# Fitting a nanobody to a helical patch of DUF2582

How do you cover a surface that is oily in one spot and charged in the next? The target, the winged helix-turn-helix protein DUF2582 from Fusobacteriota, offers a mostly helical site where aromatic rings and glycines sit among polar side chains. Burying nonpolar surface is generally favorable, but a polar group stripped of water needs a new partner.

Target sequence: MKYSFEMIGNNAGIIWKTLADKPKQSIVELEKETKLKRDEILLALGWLIKEDKLTYEKIGRGIKFYLK

Starting nanobody: QVQLVESGGGLVQAGGSLRLSCAASGRTSGILAVGWFRQAPGKEREFVAAIFTFFSGTYYADSVKGRFTISRDNAKNTVYLQMNSLKPEDTAVYYCAANLGKPGTLSSEEIYDYWGQGTQVTVSS

The predicted pose of the binder on its target:
Amino acid sequence: MKYSFEMIGNNAGIIWKTLADKPKQSIVELEKETKLKRDEILLALGWLIKEDKLTYEKIGRGIKFYLK
Amino acid sequence: QVQLVESGGGLVQAGGSLRLSCAASGRTSGILAVGWFRQAPGKEREFVAAIFTFFSGTYYADSVKGRFTISRDNAKNTVYLQMNSLKPEDTAVYYCAANLGKPGTLSSEEIYDYWGQGTQVTVSS
């Protein structure tokens, strides 16, 4: 039970602000920018997708996320 | 750079209602969540409720669920706490607080960067 709904939502807000400032980030870049763990970032990205705030594109073998 | 001002406190009989307001000014675009906390004399400050400013989601302490409702008016940069069915144990100074990006749980005081000065709520029997 490390991941409460309120904590995931808060982390989604952190990712939102990060992408507003620096668009098109990979998960590795988000780890560096936010200091959140990979699991926390993945859950927060899922939240943003559910909220229709997020899209992504494939660049090479990687994926970059950005705000709609 | 963010200022928060609470209003709407006062004296009310048990069973009554009050609506608190938390008006934000300054650089409000960075606020991710607003929380309400309260502190009764001689007690530690405790979480009451929180709301996200950009997303769906409201959260309540168990002691207030079903009685209190948090809401927001983003056009006015204001968060409201509707307090119904008030009890003497709800007597406290109520503080609003703004989270601007610190990670953590919305019920944790440590994630809030700016705090209001508080408004007194007194519930008499």

All structures and binding outcomes here are computed predictions, not measurements. Numbering runs sequentially along each chain rather than by an antibody scheme. Each trial mutates the best design so far within the nanobody's binding loops, CDR1, CDR2 and CDR3.

## The CDR2 and CDR3 loops

Trial 1 mutates the starting design, which has no reliable predicted placement on the target, so its contacts are unknown. Would you expect p.Phe52Ser in CDR2 and p.Leu100Met in CDR3 to help it engage?

Result: No, they are predicted to hinder engagement, and the starting design stays. The variant cannot be placed either, so no contacts explain the decline.

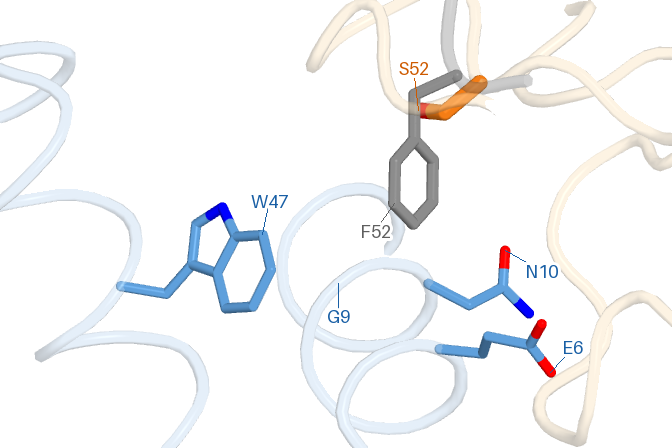
Binder mutation p.Phe52Ser, old side chain gray and new orange, with target Glu6, Gly9, Asn10 and Trp47 in blue. These views use one predicted model apiece and draw its polar contacts as dashes; the text counts only contacts that most of the models share.

Trial 2 makes p.Lys102Arg and p.Leu106Gly in CDR3, again with no known contacts beforehand. Would this variant bind more weakly or more strongly?

Result: More strongly, by prediction, and both mutations carry forward. A defined complex appears, with a backbone hydrogen bond between binder Arg102 and target Asn10, and binder Gly106 grazing target Glu6. Arginine keeps the positive charge, while glycine may let the loop settle closer; either could be responsible.

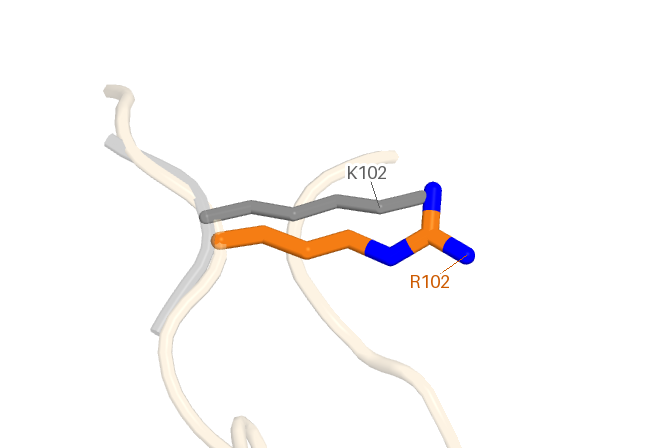
Binder mutation p.Lys102Arg, with no target residue near enough to draw.

Trial 3 combines p.Phe52Pro, replacing a ring that rests against target Phe5, Gly9 and Trp47, with p.Arg102Gly, at the bond to target Asn10. What happens to binding?

Result: Predicted binding is greatly impaired, and the defined complex disappears. Proline cannot supply the ring's broad surface, and glycine may make CDR3 too floppy.

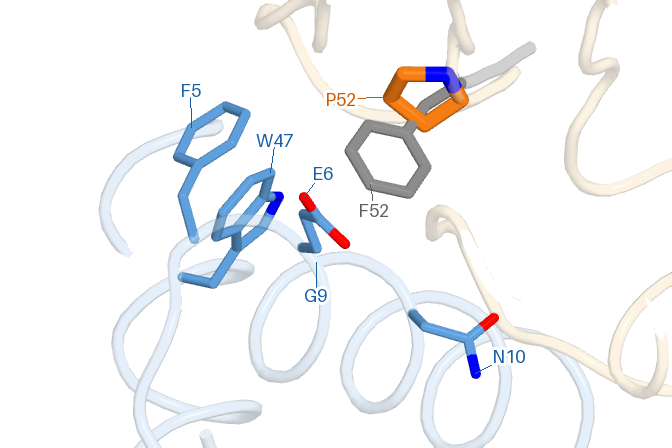
Binder mutation p.Phe52Pro, overlaid on the earlier design's pose, with target Phe5, Glu6, Gly9, Asn10 and Trp47.

## Around the target's glycines and aromatic rings

Trial 4 introduces p.Gly30Arg in CDR1 and p.Gly57Leu in CDR2, where the glycines skim target Lys17 and Phe5, respectively. Is this an improvement or a regression?

Result: A large predicted regression, with no dependable binding geometry. Arginine may be repelled by the target's lysine, and either bulky side chain could distort a turn that suits glycine.

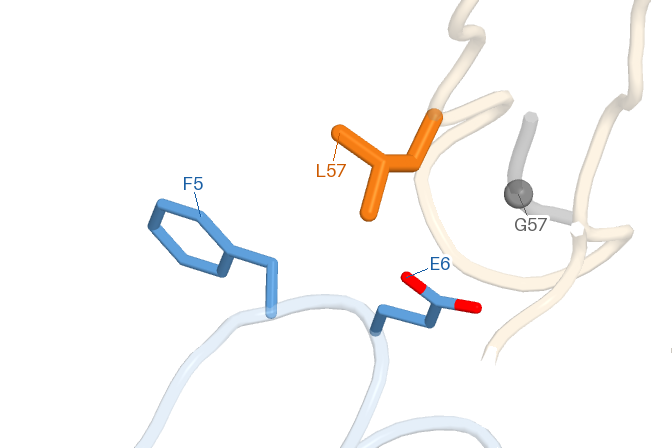
Binder mutation p.Gly57Leu with target Phe5 and Glu6.

Trial 5 makes p.Phe55Lys and p.Gly106Asn. The CDR2 phenylalanine nestles among target Gly9, Ala12, Gly13, Trp47, Leu48 and Glu51, while the glycine brushes target Glu6. Should these mutations help?

Result: No, they are expected to hinder engagement severely, and the binder's placement becomes uncertain. Although lysine could pair with target Glu51, burying its charge in a mostly nonpolar hollow probably costs more. Asparagine may also crowd CDR3.

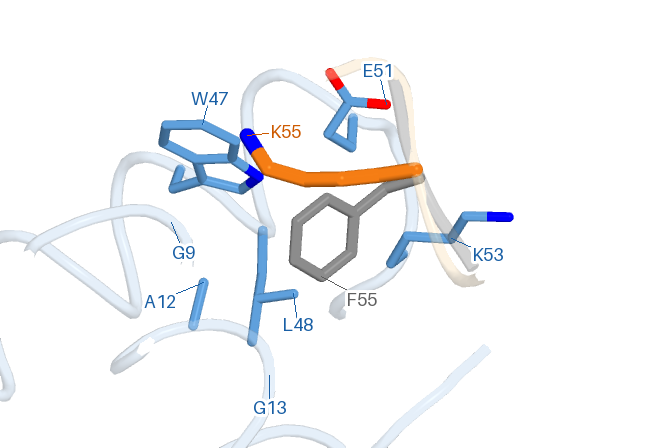
Binder mutation p.Phe55Lys, overlaid on the earlier design's pose, with target Gly9, Ala12, Gly13, Trp47, Leu48, Glu51 and Lys53.

Trial 6 pairs p.Phe54Met, at a CDR2 ring leaning on target Trp16, with p.Arg102Thr, at the backbone bond to target Asn10. Is binding weaker or stronger?

Result: Much weaker, the prediction says, and no clear complex emerges. Methionine is still hydrophobic, so suspicion falls on threonine, which removes a charge and branches near the backbone. The trial cannot separate the two.

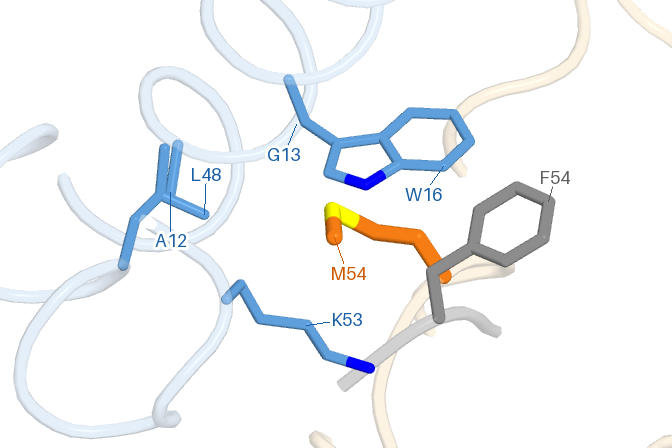
Binder mutation p.Phe54Met with target Ala12, Gly13, Trp16, Leu48 and Lys53.

## Along the target's first helix

Trial 7 makes p.Arg102Tyr, at the link to target Asn10, and p.Thr105Met, where the CDR3 threonine lies against target Glu6. What is the effect on binding?

Result: Modelled binding falls sharply, leaving no trustworthy contacts to inspect. A rigid ring or a longer side chain may not fit where CDR3 runs close to the helix.

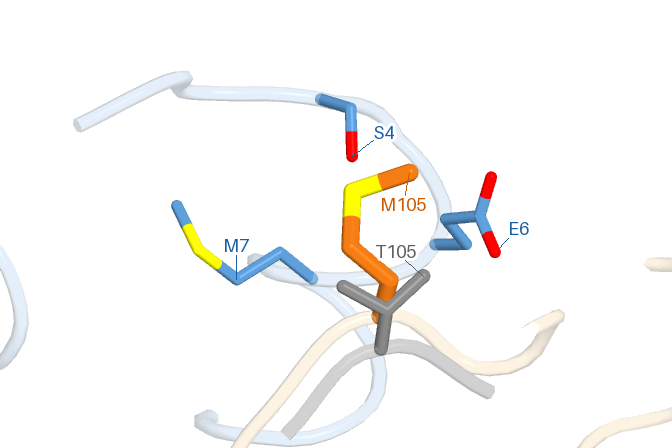
Binder mutation p.Thr105Met with target Ser4, Glu6 and Met7.

Trial 8 brings p.Thr58Ser and p.Leu100Ala. The CDR2 threonine just reaches target Phe5, and the leucine makes a backbone hydrogen bond to target Lys17. Improvement or regression?

Result: A predicted improvement, and both mutations are kept. Those contacts persist, binder Leu32 and Pro103 now press against target Ile14, and binder Gly106 gains a backbone hydrogen bond to target Glu6. Trimming side chains may let neighboring residues seat better.

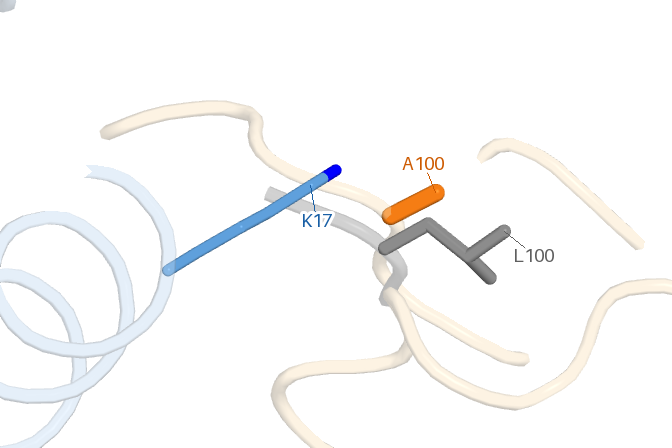
Binder mutation p.Leu100Ala with target Lys17.

Trial 9 tests p.Phe52Leu, at the ring meeting target Phe5, Gly9 and Trp47, and p.Thr105Ile, against target Glu6. Would you expect them to help engagement?

Result: No, they are predicted to hinder it greatly, and the binder has no settled position. Leucine lacks a flat aromatic face, and isoleucine keeps threonine's branching but loses its hydroxyl. Either feature may matter more than hydrophobicity alone.

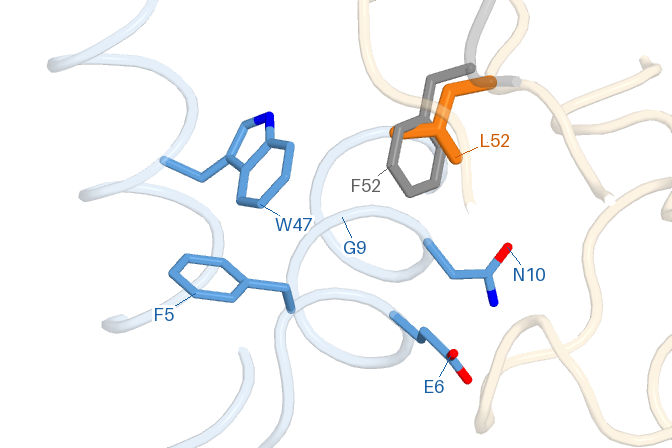
Binder mutation p.Phe52Leu with target Phe5, Glu6, Gly9, Asn10 and Trp47.

Trial 10 tests p.Phe54Leu, at the ring against target Trp16, and p.Ile111Thr, at a CDR3 residue grazing target Asn10. Weaker or stronger?

Result: Stronger, as computed, making this the best design so far. Both positions keep their contacts. Binder Phe55 trades target Gly9 for Lys53, and binder Thr105 gains target Met7. Binder Ser56 loses its hydrogen bond to target Glu51, and binder Pro103 eases off target Ile14. Leucine seems sufficient beside the tryptophan, and threonine may better suit a polar edge.

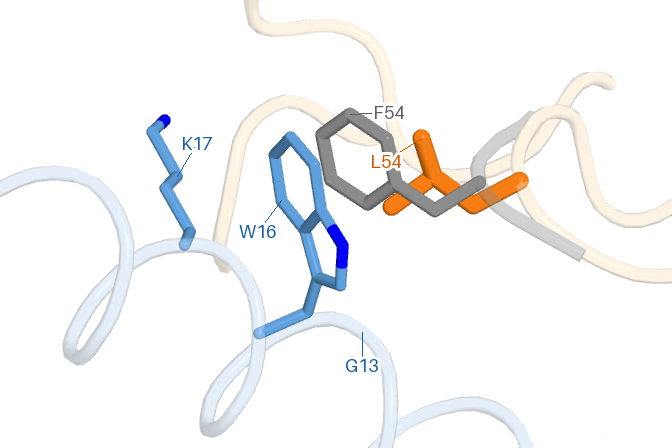
Binder mutation p.Phe54Leu with target Gly13, Trp16 and Lys17.

Trial 11 makes p.Ala33Leu, at a CDR1 position without steady target contact, and p.Ala100Leu, restoring the original residue at the backbone bond to target Lys17. What does that do to binding?

Result: Predicted binding improves, and both leucines carry forward. The backbone bond survives and binder Leu33 lightly touches target Asn10. However, binder Leu32 loses its packing with target Ile14, and binder Asn99 its hydrogen bond to target Asn10. These contacts do not explain the gain.

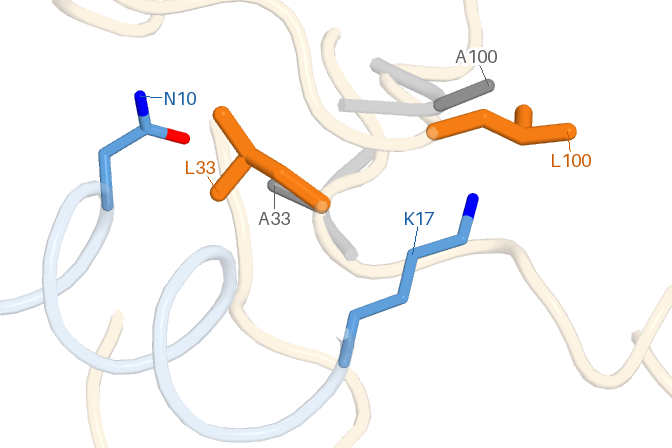
Binder mutations p.Ala100Leu and p.Ala33Leu with target Asn10 and Lys17.

## The rim of the contact patch

Trial 12 combines p.Ser56Phe in CDR2 with p.Pro103Leu in CDR3. The serine skims target Trp47 and Glu51, and the proline brushes target Asn10 and Ile14. Is this an improvement or a regression?

Result: A steep predicted regression, without a credible docked structure. A ring may not fit in serine's space, and losing proline may unsettle the loop.

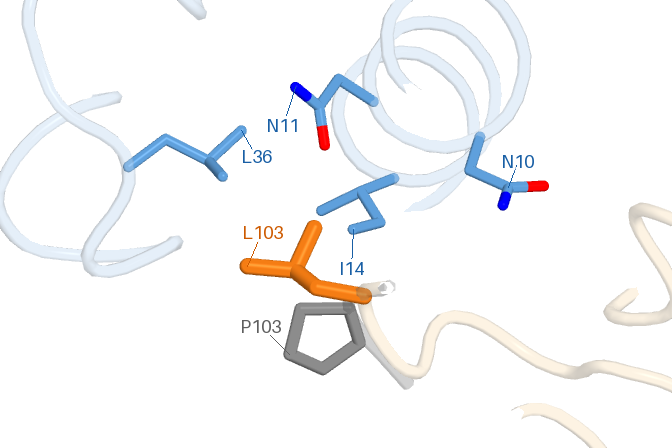
Binder mutation p.Pro103Leu with target Asn10, Asn11, Ile14 and Leu36.

Trial 13 makes p.Ser56Ala, at the light contact with target Trp47 and Glu51, and p.Ser58Thr, at the fringe of target Phe5. Should they help the binder engage?

Result: No, they are expected to hinder it. Binder Ala56 grazes only target Glu51, while binder Thr58 still skims target Phe5. The contacts change too little to say why, though a lost hydroxyl or added methyl could alter CDR2's shape.

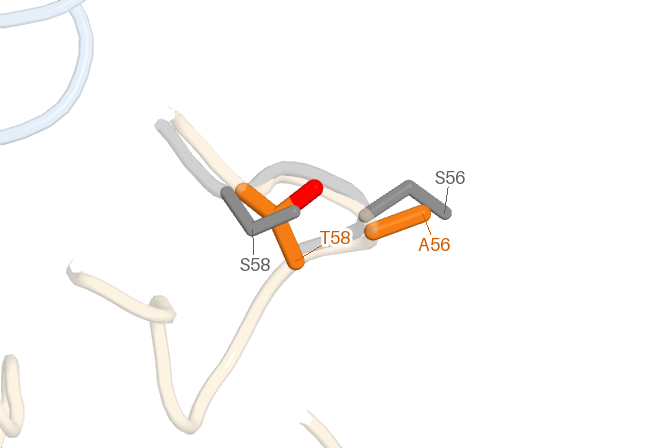
Binder mutations p.Ser56Ala and p.Ser58Thr, with no target residue near enough to draw.

## Where CDR2 and CDR3 meet the helices

Trial 14 introduces p.Leu54Ser, against target Trp16, and p.Tyr59Leu, where a CDR2 ring covers target Phe5 and Glu6. Would binding be weaker or stronger?

Result: Far weaker, by prediction, with the binder's orientation unresolved. Serine offers tryptophan little nonpolar surface, and leucine cannot reproduce tyrosine's ring, so both contacts may suffer.

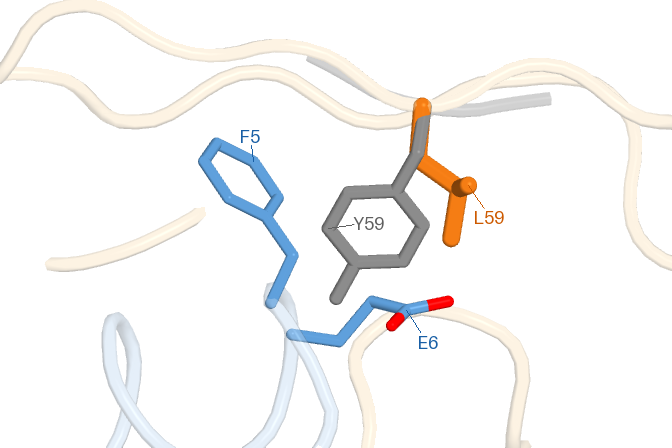
Binder mutation p.Tyr59Leu with target Phe5 and Glu6.

Trial 15 makes p.Gly101Thr and p.Ser107Ala, at CDR3 residues that just reach target Ile14 and Glu6, respectively. How does binding respond?

Result: Predicted binding is heavily impaired. Binder Thr101 still grazes target Ile14, but binder Ala107 has no steady contact and binder Thr105 loses its packing with target Glu6. Binder Leu32 regains target Ile14, and hydrogen bonds form from binder Gly30 (a backbone bond) to target Lys17 and from binder Asn99 to target Asn10. Those gains apparently cannot offset what may be a strained CDR3.

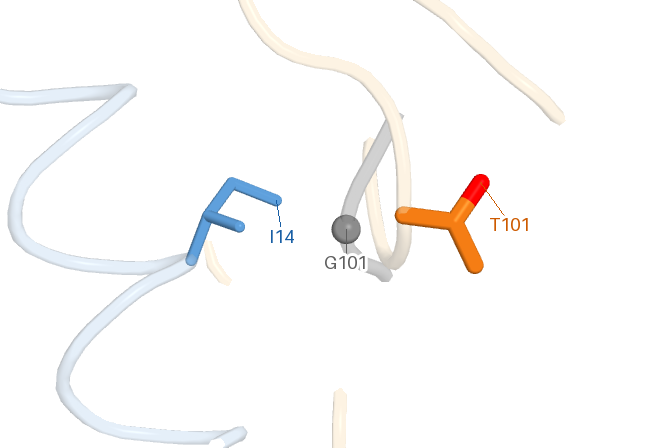
Binder mutation p.Gly101Thr with target Ile14.

Trial 16 pairs p.Leu54Phe, beside target Trp16, with p.Phe55Asn, at the ring lodged among target Ala12, Gly13, Trp47, Leu48, Glu51 and Lys53. Improvement or regression?

Result: A large regression in computed binding. Binder Phe54 spreads across target Ala12, Gly13, Trp16, Trp47, Leu48 and Lys53, while binder Asn55 touches and hydrogen-bonds to target Glu51. Binder Leu32 shifts from target Gly13 to Ile14, and binder Phe52 reaches target Asn10. Binder Gly106 gains a backbone bond to target Glu6 as binder Leu100 loses its bond to target Lys17. Filling the hollow from the neighboring position seems a poor substitute.

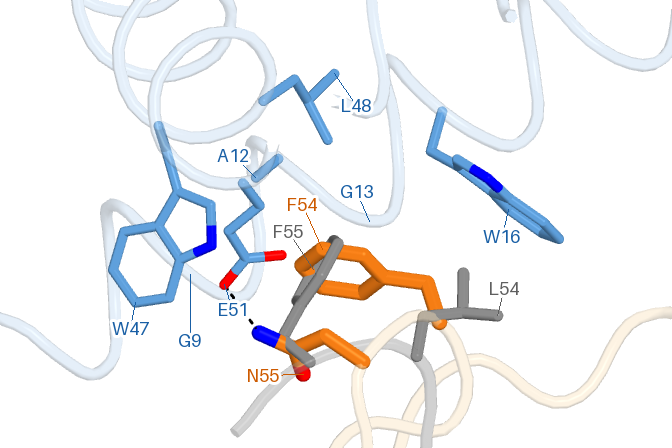
Binder mutations p.Leu54Phe and p.Phe55Asn with target Gly9, Ala12, Gly13, Trp16, Trp47, Leu48 and Glu51.

Trial 17 makes p.Thr105Ser, against target Glu6 and Met7, and p.Thr111Pro, at a glancing contact with target Asn10. Would you expect them to help?

Result: No, they are predicted to hinder engagement badly, and no convincing complex remains. Serine lacks a methyl group that may aid packing, and proline may bend CDR3 out of shape.

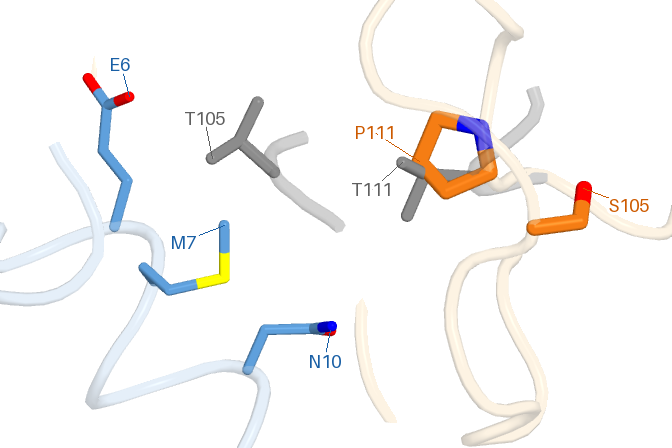
Binder mutations p.Thr105Ser and p.Thr111Pro, overlaid on the earlier design's pose, with target Glu6, Met7 and Asn10.

## The whole interface

The best design overall comes from trial 11 and carries p.Ala33Leu, p.Phe54Leu, p.Thr58Ser, p.Lys102Arg, p.Leu106Gly and p.Ile111Thr. Its interface is confidently modelled, and its predicted binding is far better than the starting design's.

Final nanobody: QVQLVESGGGLVQAGGSLRLSCAASGRTSGILLVGWFRQAPGKEREFVAAIFTLFSGSYYADSVKGRFTISRDNAKNTVYLQMNSLKPEDTAVYYCAANLGRPGTGSSEETYDYWGQGTQVTVSS

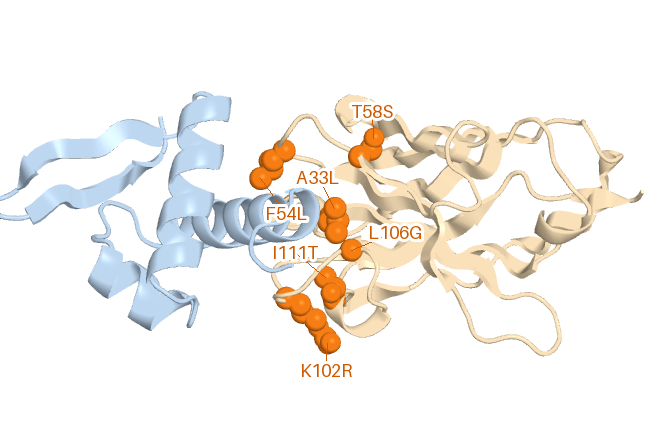
The final complex, target pale blue and binder pale orange, with side chains that differ from the start as orange spheres.

What does this target want? Because mutations come in pairs, preferences at single positions are inferences. The predictions favor a hydrophobic CDR2: binder Phe52 against target Phe5, Gly9 and Trp47, binder Phe55 in the hollow around target Ala12, Gly13, Trp47 and Leu48, and binder Tyr59 over target Phe5 and Glu6. Leucine suffices at binder position 54 beside target Trp16, and in CDR1, Leu32 covers target Gly13 and Lys17.

For the polar groups, the predictions favor a closely fitted CDR3. Backbone hydrogen bonds join binder Leu100 to target Lys17, and binder Arg102 and Gly104 to target Asn10, while binder Thr105 sits against target Glu6 and Met7. Binder position 100 accepts alanine or leucine, whereas every variant replacing binder Arg102 or Thr105 fares far worse.

The predictions disfavor removing the rings at binder positions 52, 55 and 59, enlarging the loop glycines, and adding or removing proline in CDR3. They favor aromatic side chains on the nonpolar patch and small residues where the loops pass close to the target.